Client: The target is a bacterial 4Fe-4S domain-containing protein: MLVDRVHLNLVNIEWMPTSTKFNAIIDLQPDIGDLLPYLATEIRGCTYFHGTNELNYMERGHIIAIRPKQITVTALQDEAEARQVCEELKRMINGVHDRRDSITPTWRKQARVGPLTVYRELPQTNCGECGEPTCMAFAARVVSREMPASHCGPLLLQEYESNRERLWVILEQAEYDVE

The starting minibinder is: RRFRELTEEDEDILDQIIQRVAQMLPFADDEEEAIEALARFVKLTASPSVSPEQVKRVARLYYDDEFDEDALWEVLQ

Modelled complex:
Amino acid sequence: MLVDRVHLNLVNIEWMPTSTKFNAIIDLQPDIGDLLPYLATEIRGCTYFHGTNELNYMERGHIIAIRPKQITVTALQDEAEARQVCEELKRMINGVHDRRDSITPTWRKQARVGPLTVYRELPQTNCGECGEPTCMAFAARVVSREMPASHCGPLLLQEYESNRERLWVILEQAEYDVE
Amino acid sequence: RRFRELTEEDEDILDQIIQRVAQMLPFADDEEEAIEALARFVKLTASPSVSPEQVKRVARLYYDDEFDEDALWEVLQ
């Protein structure tokens, strides 16, 4: 069992003065950094930041960040939910560790999709047709899987055909729905 | 300084900031309160390479509709 005991620390969400929600900081005893490429294969829709060795994803309204010695979980209602999510994460991590020899790790940076990757292929006109105030905000929505890249109408025009073709390849390789 | 010489780590840091700004700021009632809260949240959960002041500068770019790659790279200077 790779992860056995953890230290769970709950922090109130201070940016909303009336909020009753909490963030959890989960300190790990082992360094699980070598496991992150394997977790990135198993967690669908995650973003693995190879340069900082951090893996981020969303699960049931929580933003979960997994680092070599720490996990953070956002928007928890109370300690009971935090403890349940913590136990689920421990089981998932230990399960991936036990099966790691049968998992192909995700080493390739070009399979990772970040907001800058998307933004560089966008028109960058900030026209607002997609409903976002800027193209960078739209790129972040695409990465979070909140809307498809095809919602940028200008990107579909002939003048951006090369950009679109490159972006579609990137997104499809990372299992994003482009339309 | 040349954009093309920035590291993969620099790009990953910026991607993390961009994503957190876009996820958190649209839900805020007060811009200044949101900027301060985001800086505290990033300090609690984010890479140690990012200062609270850099995060606040990025959040202001978001609210000013100056949220573009060149402006963001300048924040990392």

Consultant: Every structure and binding outcome here comes from computation, not from experimental measurement.

Client: How does replacing the binder's valine 55 with alanine alter the interaction?

Consultant: The predicted interaction is enhanced, making this the current lead. Position 55, in helix 3, has no steady target contact either way, so the effect is presumably indirect. The binder shifts: its Gln19 reaches the target's Val143 and its Arg20 and Arg40 engage Trp15, while its Gln23 leaves Ile63.

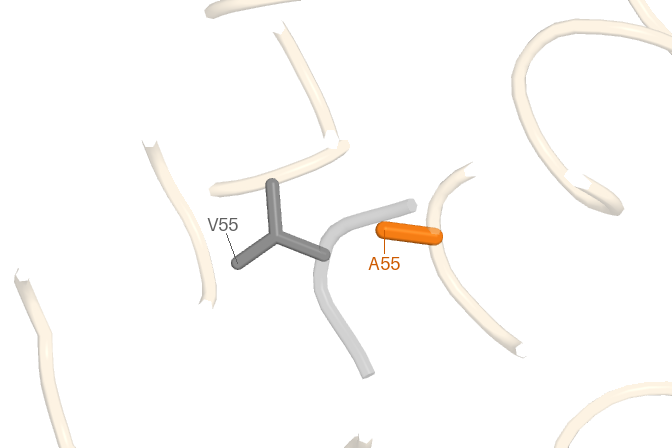
Valine 55 to alanine, with the old side chain gray and the new orange; target residues, blue in these close-ups, are too distant to appear. Each close-up shows one of several predicted models, with close polar atoms joined by dashes; a bond that most other predictions lack is treated as absent in the text.

Client: What is the expected outcome of arginine 20 to tryptophan with phenylalanine 27 to tyrosine?

Consultant: Probably diminished binding, so the current lead stays. In helix 1, position 20 trades the target's Trp15 for Ile63, and position 27 leaves Lys21 to touch Pro17 and hydrogen-bond to Glu132. The binder shifts, and its Glu11 loses the target's Leu116. Neither replacement can be blamed alone.

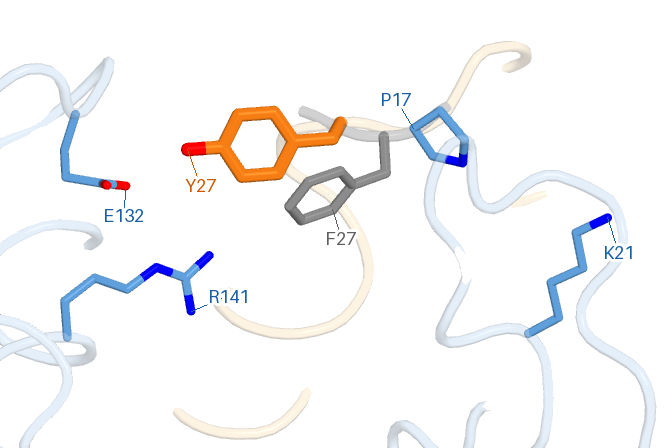
Phenylalanine 27 to tyrosine, with the target's Pro17, Lys21, Glu132 and Arg141.

Client: Do arginine 20 to lysine, glutamine 23 to isoleucine and aspartate 68 to serine improve binding, or are they a liability?

Consultant: Together they are a large predicted liability, leaving no reliable binding position. In the current lead, Arg20 lies against the target's Trp15, Gln23 hydrogen-bonds to the Gly61 backbone, and loop residue Asp68 only grazes Tyr119 and Met136. Isoleucine's side chain cannot form that bond, one possible cause.

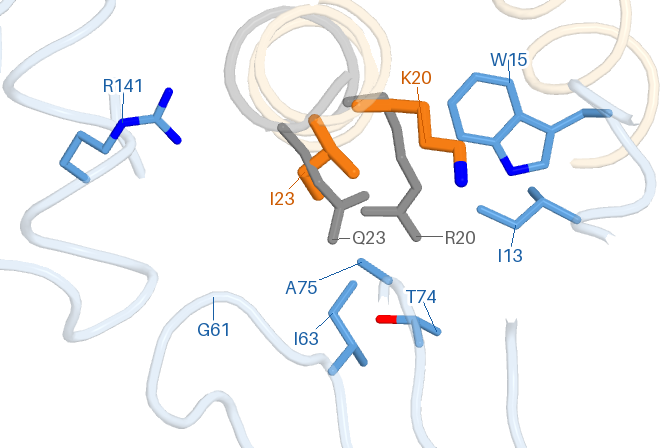
Glutamine 23 to isoleucine and arginine 20 to lysine, laid onto the earlier pose near the target's Trp15, Gly61 and Ala75.

Client: What does phenylalanine 67 to leucine do to affinity?

Consultant: It lowers predicted affinity and is set aside. Both side chains touch the target's Met136 from a binder loop. Elsewhere, the binder's Tyr62 and Asp65 gain contacts, but its Ala22 loses a backbone hydrogen bond to the target's Arg141 and its Arg40 leaves Trp15, which may matter more.

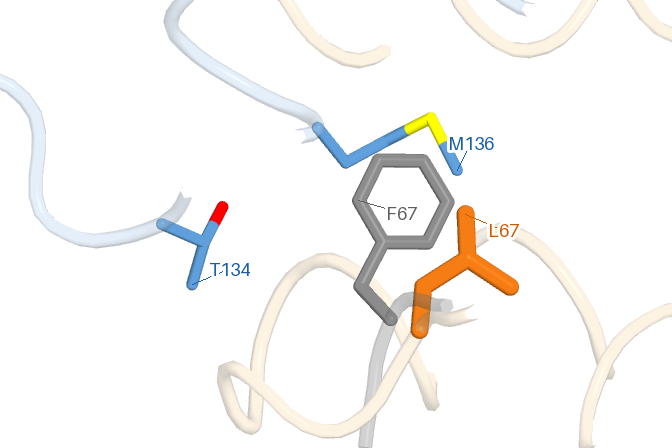
Phenylalanine 67 to leucine, beside the target's Thr134 and Met136.

Client: Briefly, how does leucine 44 to phenylalanine change binding?

Consultant: It erodes predicted binding. From helix 2, leucine touches the target's Glu14 and Trp15, whereas phenylalanine keeps only Glu14. The rigid ring may fit poorly against the tryptophan.

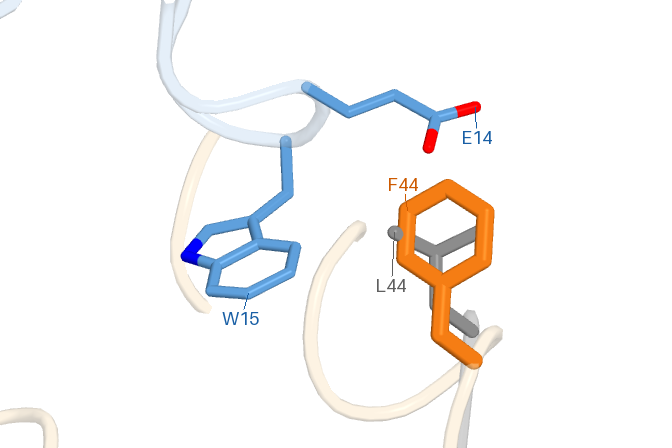
Leucine 44 to phenylalanine, beside the target's Glu14 and Trp15.

Client: How does alanine 37 to valine alter the interaction?

Consultant: The predicted interaction is greatly diminished. This helix 2 position still touches the target's Trp15 and Met16, but the binder shifts, its Gln19 losing Ala140 and Val143 and its Arg20 losing Trp15. That suggests a space too tight for a branched side chain.

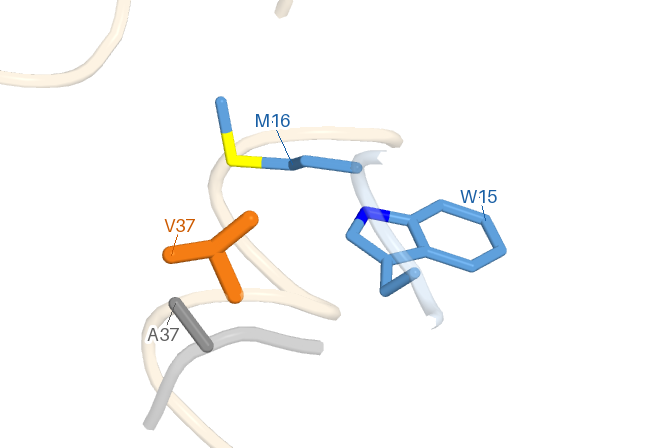
Alanine 37 to valine beside the target's Trp15 and Met16, with the old binder laid onto the new pose.

Client: What should I expect from alanine 22 to valine with phenylalanine 27 to glutamate?

Consultant: Probably improved binding, and both enter the current lead. Where Ala22 in helix 1 offered a backbone hydrogen bond to the target's Arg141, valine nestles against Ala137, Ala140 and Arg141. Glu27 only skims the target's Ser19 to Lys21, where phenylalanine rested on Lys21. Better nonpolar filling by valine is plausible, though this round cannot separate the two.

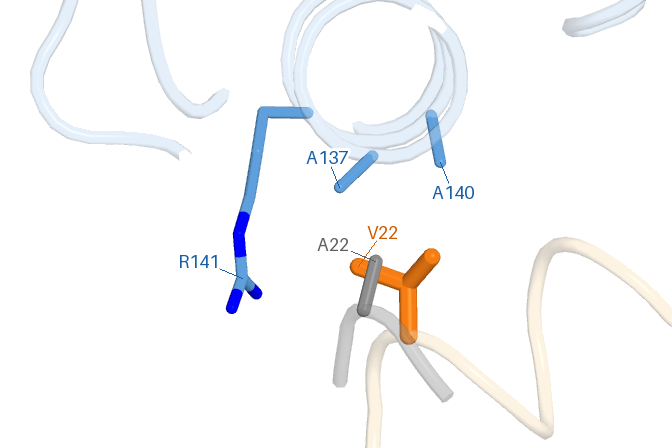
Alanine 22 to valine, with the target's Ala137, Ala140 and Arg141.

Client: Do aspartate 29 to serine, arginine 40 to tryptophan and glutamate 69 to tryptophan help or hurt?

Consultant: As a set, they are a predicted liability. Loop position 29 hardly reaches the target's Thr18 either way, and position 40 in helix 2 loses Trp15. In helix 4, Trp69 keeps the target's Leu116 and Tyr119 and adds Met136, but gives up the salt bridge to Arg120. Either loss could contribute.

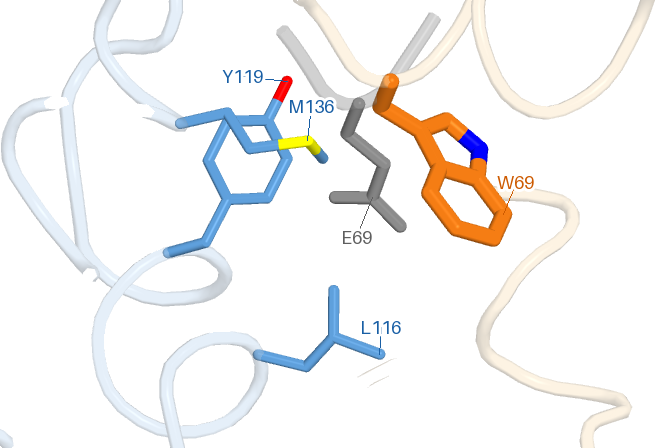
Glutamate 69 to tryptophan near the target's Leu116, Tyr119 and Met136, with the old binder laid onto the new pose.

Client: What does methionine 24 to isoleucine do to affinity?

Consultant: Nothing meaningful; predicted affinity holds steady, and methionine stays. Isoleucine, in helix 1, keeps the contact with the target's Met16 and adds Trp15. Either nonpolar side chain seems adequate in this design.

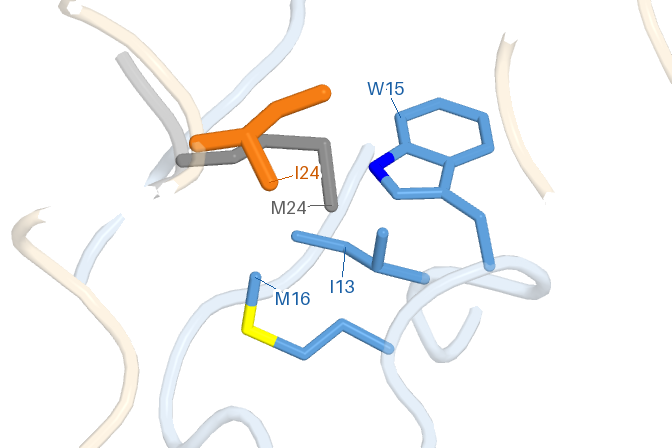
Methionine 24 to isoleucine, with the target's Ile13, Trp15 and Met16.

Client: How do glutamate 11 to aspartate, glutamine 23 to serine and glutamate 33 to tryptophan change binding?

Consultant: They sharply erode predicted binding. Asp11 in helix 1 keeps the salt bridge to the target's Arg120, and position 33 in helix 2 remains marginal. Ser23 makes a backbone hydrogen bond to the target's Lys21 but loses glutamine's bonds to Gly61 and Thr74 and its contact with Ala75. The binder also shifts. Serine may be too short, though it is not tested alone.

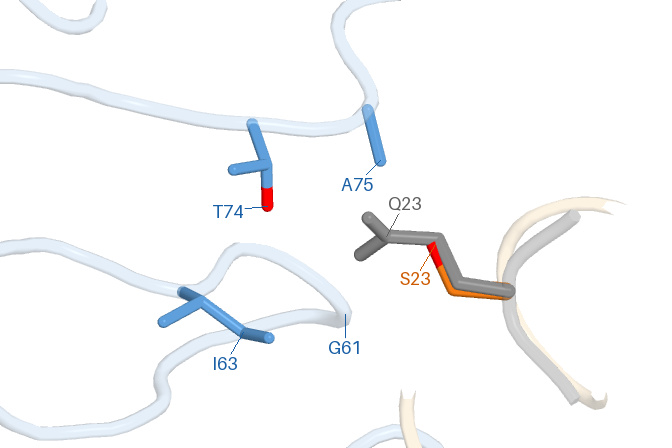
Glutamine 23 to serine, with the target's Gly61, Ile63, Thr74 and Ala75.

Client: How do glutamine 19 to leucine, isoleucine 35 to valine and phenylalanine 67 to leucine alter the interaction?

Consultant: The predicted interaction is enhanced, and all three join the current lead. In helix 1, Leu19 gives up a hydrogen bond to the target's Ala140 backbone but sits among Met58, Pro115, Ala140 and now Val143, a nonpolar patch that should suit it. Position 35 in helix 2 has no steady target contact, and Leu67 still meets Met136. Since Leu67 alone fared worse earlier, Leu19 is a likely contributor, though unproven.

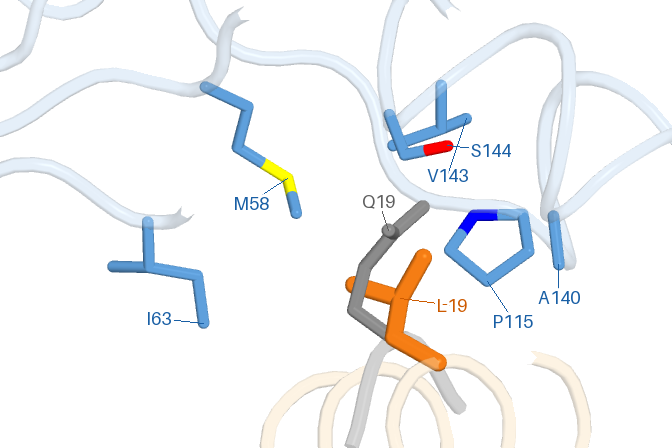
Glutamine 19 to leucine, among the target's Met58, Pro115, Ala140 and Val143.

Client: What is the expected outcome of alanine 37 to proline?

Consultant: Probably much weaker binding. Contacts with the target's Trp15 and Met16 persist, while the binder's Met24 loses Lys21. Proline lacks the backbone hydrogen a helix needs and may distort helix 2. Like valine, it is also bulkier than alanine.

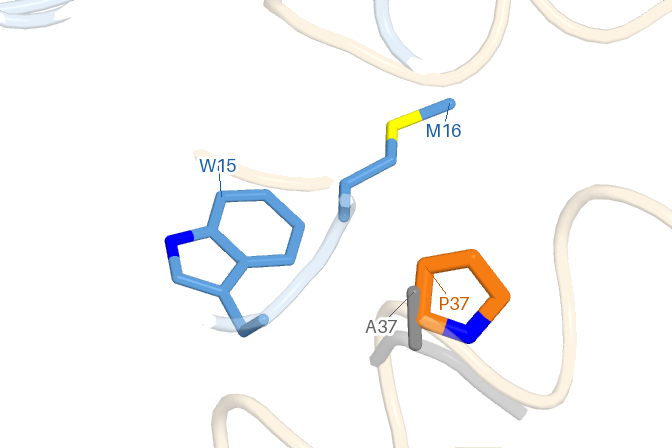
Alanine 37 to proline, beside the target's Trp15 and Met16.

Client: Do methionine 24 to isoleucine and tyrosine 62 to phenylalanine improve binding, or are they a liability?

Consultant: They are a predicted liability. In the current lead, Met24 spans the target's Ile13, Trp15, Met16 and Lys21; isoleucine keeps only Trp15, and the binder's Gln23 loses its bond to Gly61. Position 62 in helix 3 has no steady target contact. Isoleucine was neutral earlier, so either methionine's reach now matters more or Phe62 does indirect harm.

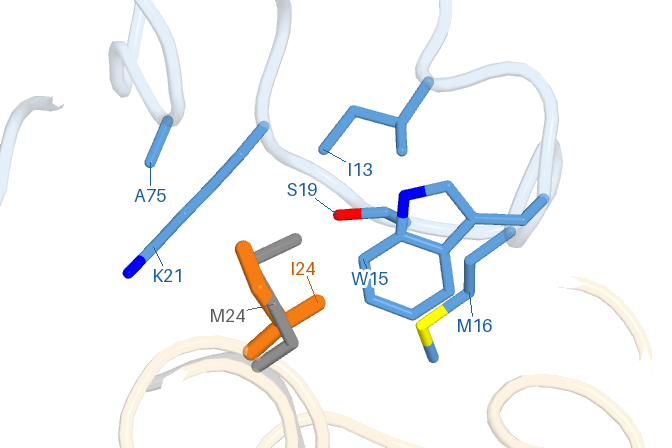
Methionine 24 to isoleucine, with the target's Ile13, Trp15, Met16 and Lys21.

Client: What do arginine 20 to alanine and glutamate 69 to arginine do to affinity?

Consultant: They lower predicted affinity steeply, and no dependable binding position emerges. Arg20 had rested on the target's Trp15, and Glu69 had paired with Arg120. Alanine probably cannot reach the ring, and Arg69 would bring like charges together; either could be responsible.

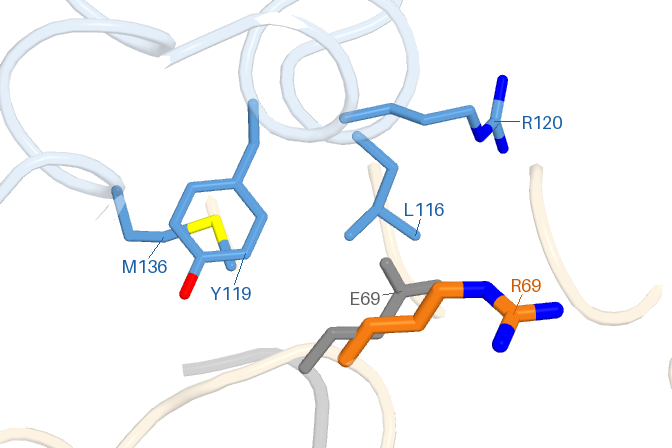
Glutamate 69 to arginine, with the target's Leu116, Tyr119, Arg120 and Met136.

Client: How does proline 26 to aspartate change binding?

Consultant: It badly erodes predicted binding. Proline, in helix 1, only brushes the target's Arg141, whereas aspartate forms a salt bridge with it. The binder's Gln23 loses its backbone bond to the target's Lys21, but the contacts hardly explain so large a drop. Proline may be holding the local backbone in shape.

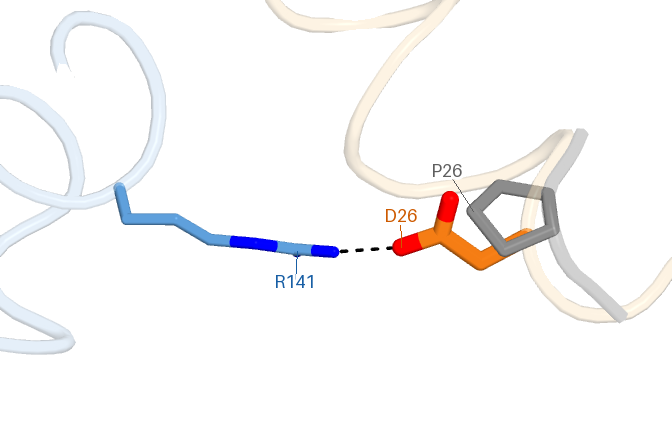
Proline 26 to aspartate, beside the target's Arg141.

Client: How does proline 26 to aspartate with leucine 44 to isoleucine alter the interaction?

Consultant: The predicted interaction is greatly diminished. Asp26 again pairs with the target's Arg141, and Ile44 keeps Glu14 and Trp15, but the binder's Gln23 loses its bonds to Lys21 and Gly61. Asp26 alone already causes a large drop, so isoleucine's own effect is unclear.

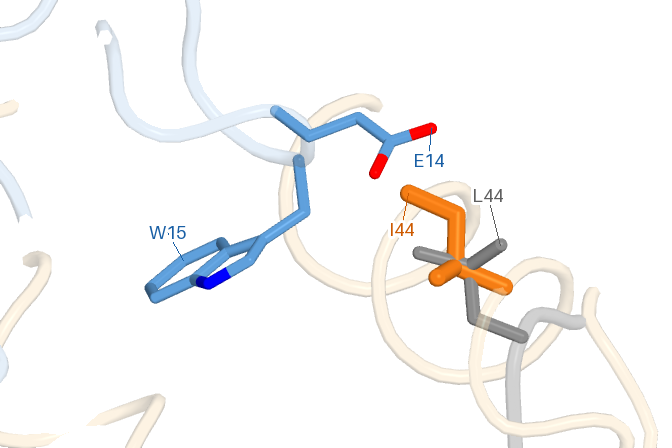
Leucine 44 to isoleucine, beside the target's Glu14 and Trp15.

Client: Which design is best overall?

Consultant: The lead from round eleven, predicted to bind far better than the start, with a confidently modelled interface. It carries Leu19, Val22, Glu27, Val35, Ala55 and Leu67.

Its sequence is: RRFRELTEEDEDILDQIILRVVQMLPEADDEEEAVEALARFVKLTASPSVSPEQAKRVARLYYDDELDEDALWEVLQ

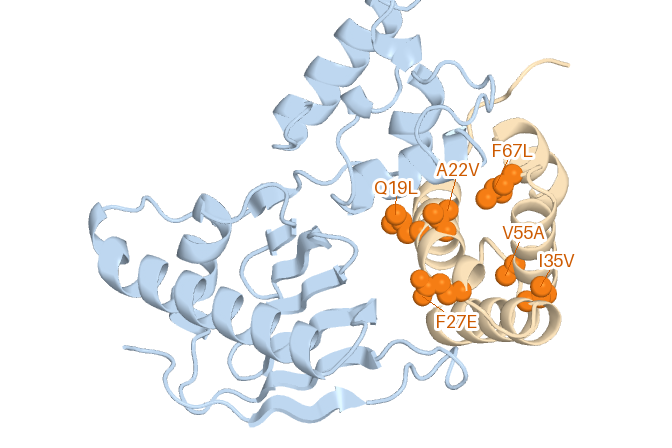
The final complex, with the target pale blue, the binder pale orange and side chains that differ from the start as orange spheres.

Client: What does this target want from a binder?

Consultant: The predictions favor nonpolar side chains along helix 1: Leu14 and Ile18 against the target's Leu116, Leu19 in the patch between Met58 and Val143, and Val22 against Ala137 and Ala140. The target's Trp15 is another focus, surrounded by the binder's Arg20, Met24, Ala37, Arg40, Phe41 and Leu44. There, position 37 seems to need a small residue, and position 44 prefers leucine to phenylalanine.

The favored designs also keep polar anchors: Glu11 and Glu69 paired with the target's Arg120, Asp15 bonded to its Leu116 backbone, and Gln23 reaching its Gly61 backbone.

The predictions argue against valine or proline at 37, and against aspartate at 26 despite its salt bridge. Replacing Arg20, Gln23 or Glu69 also looks risky, although those replacements are only tested in combinations.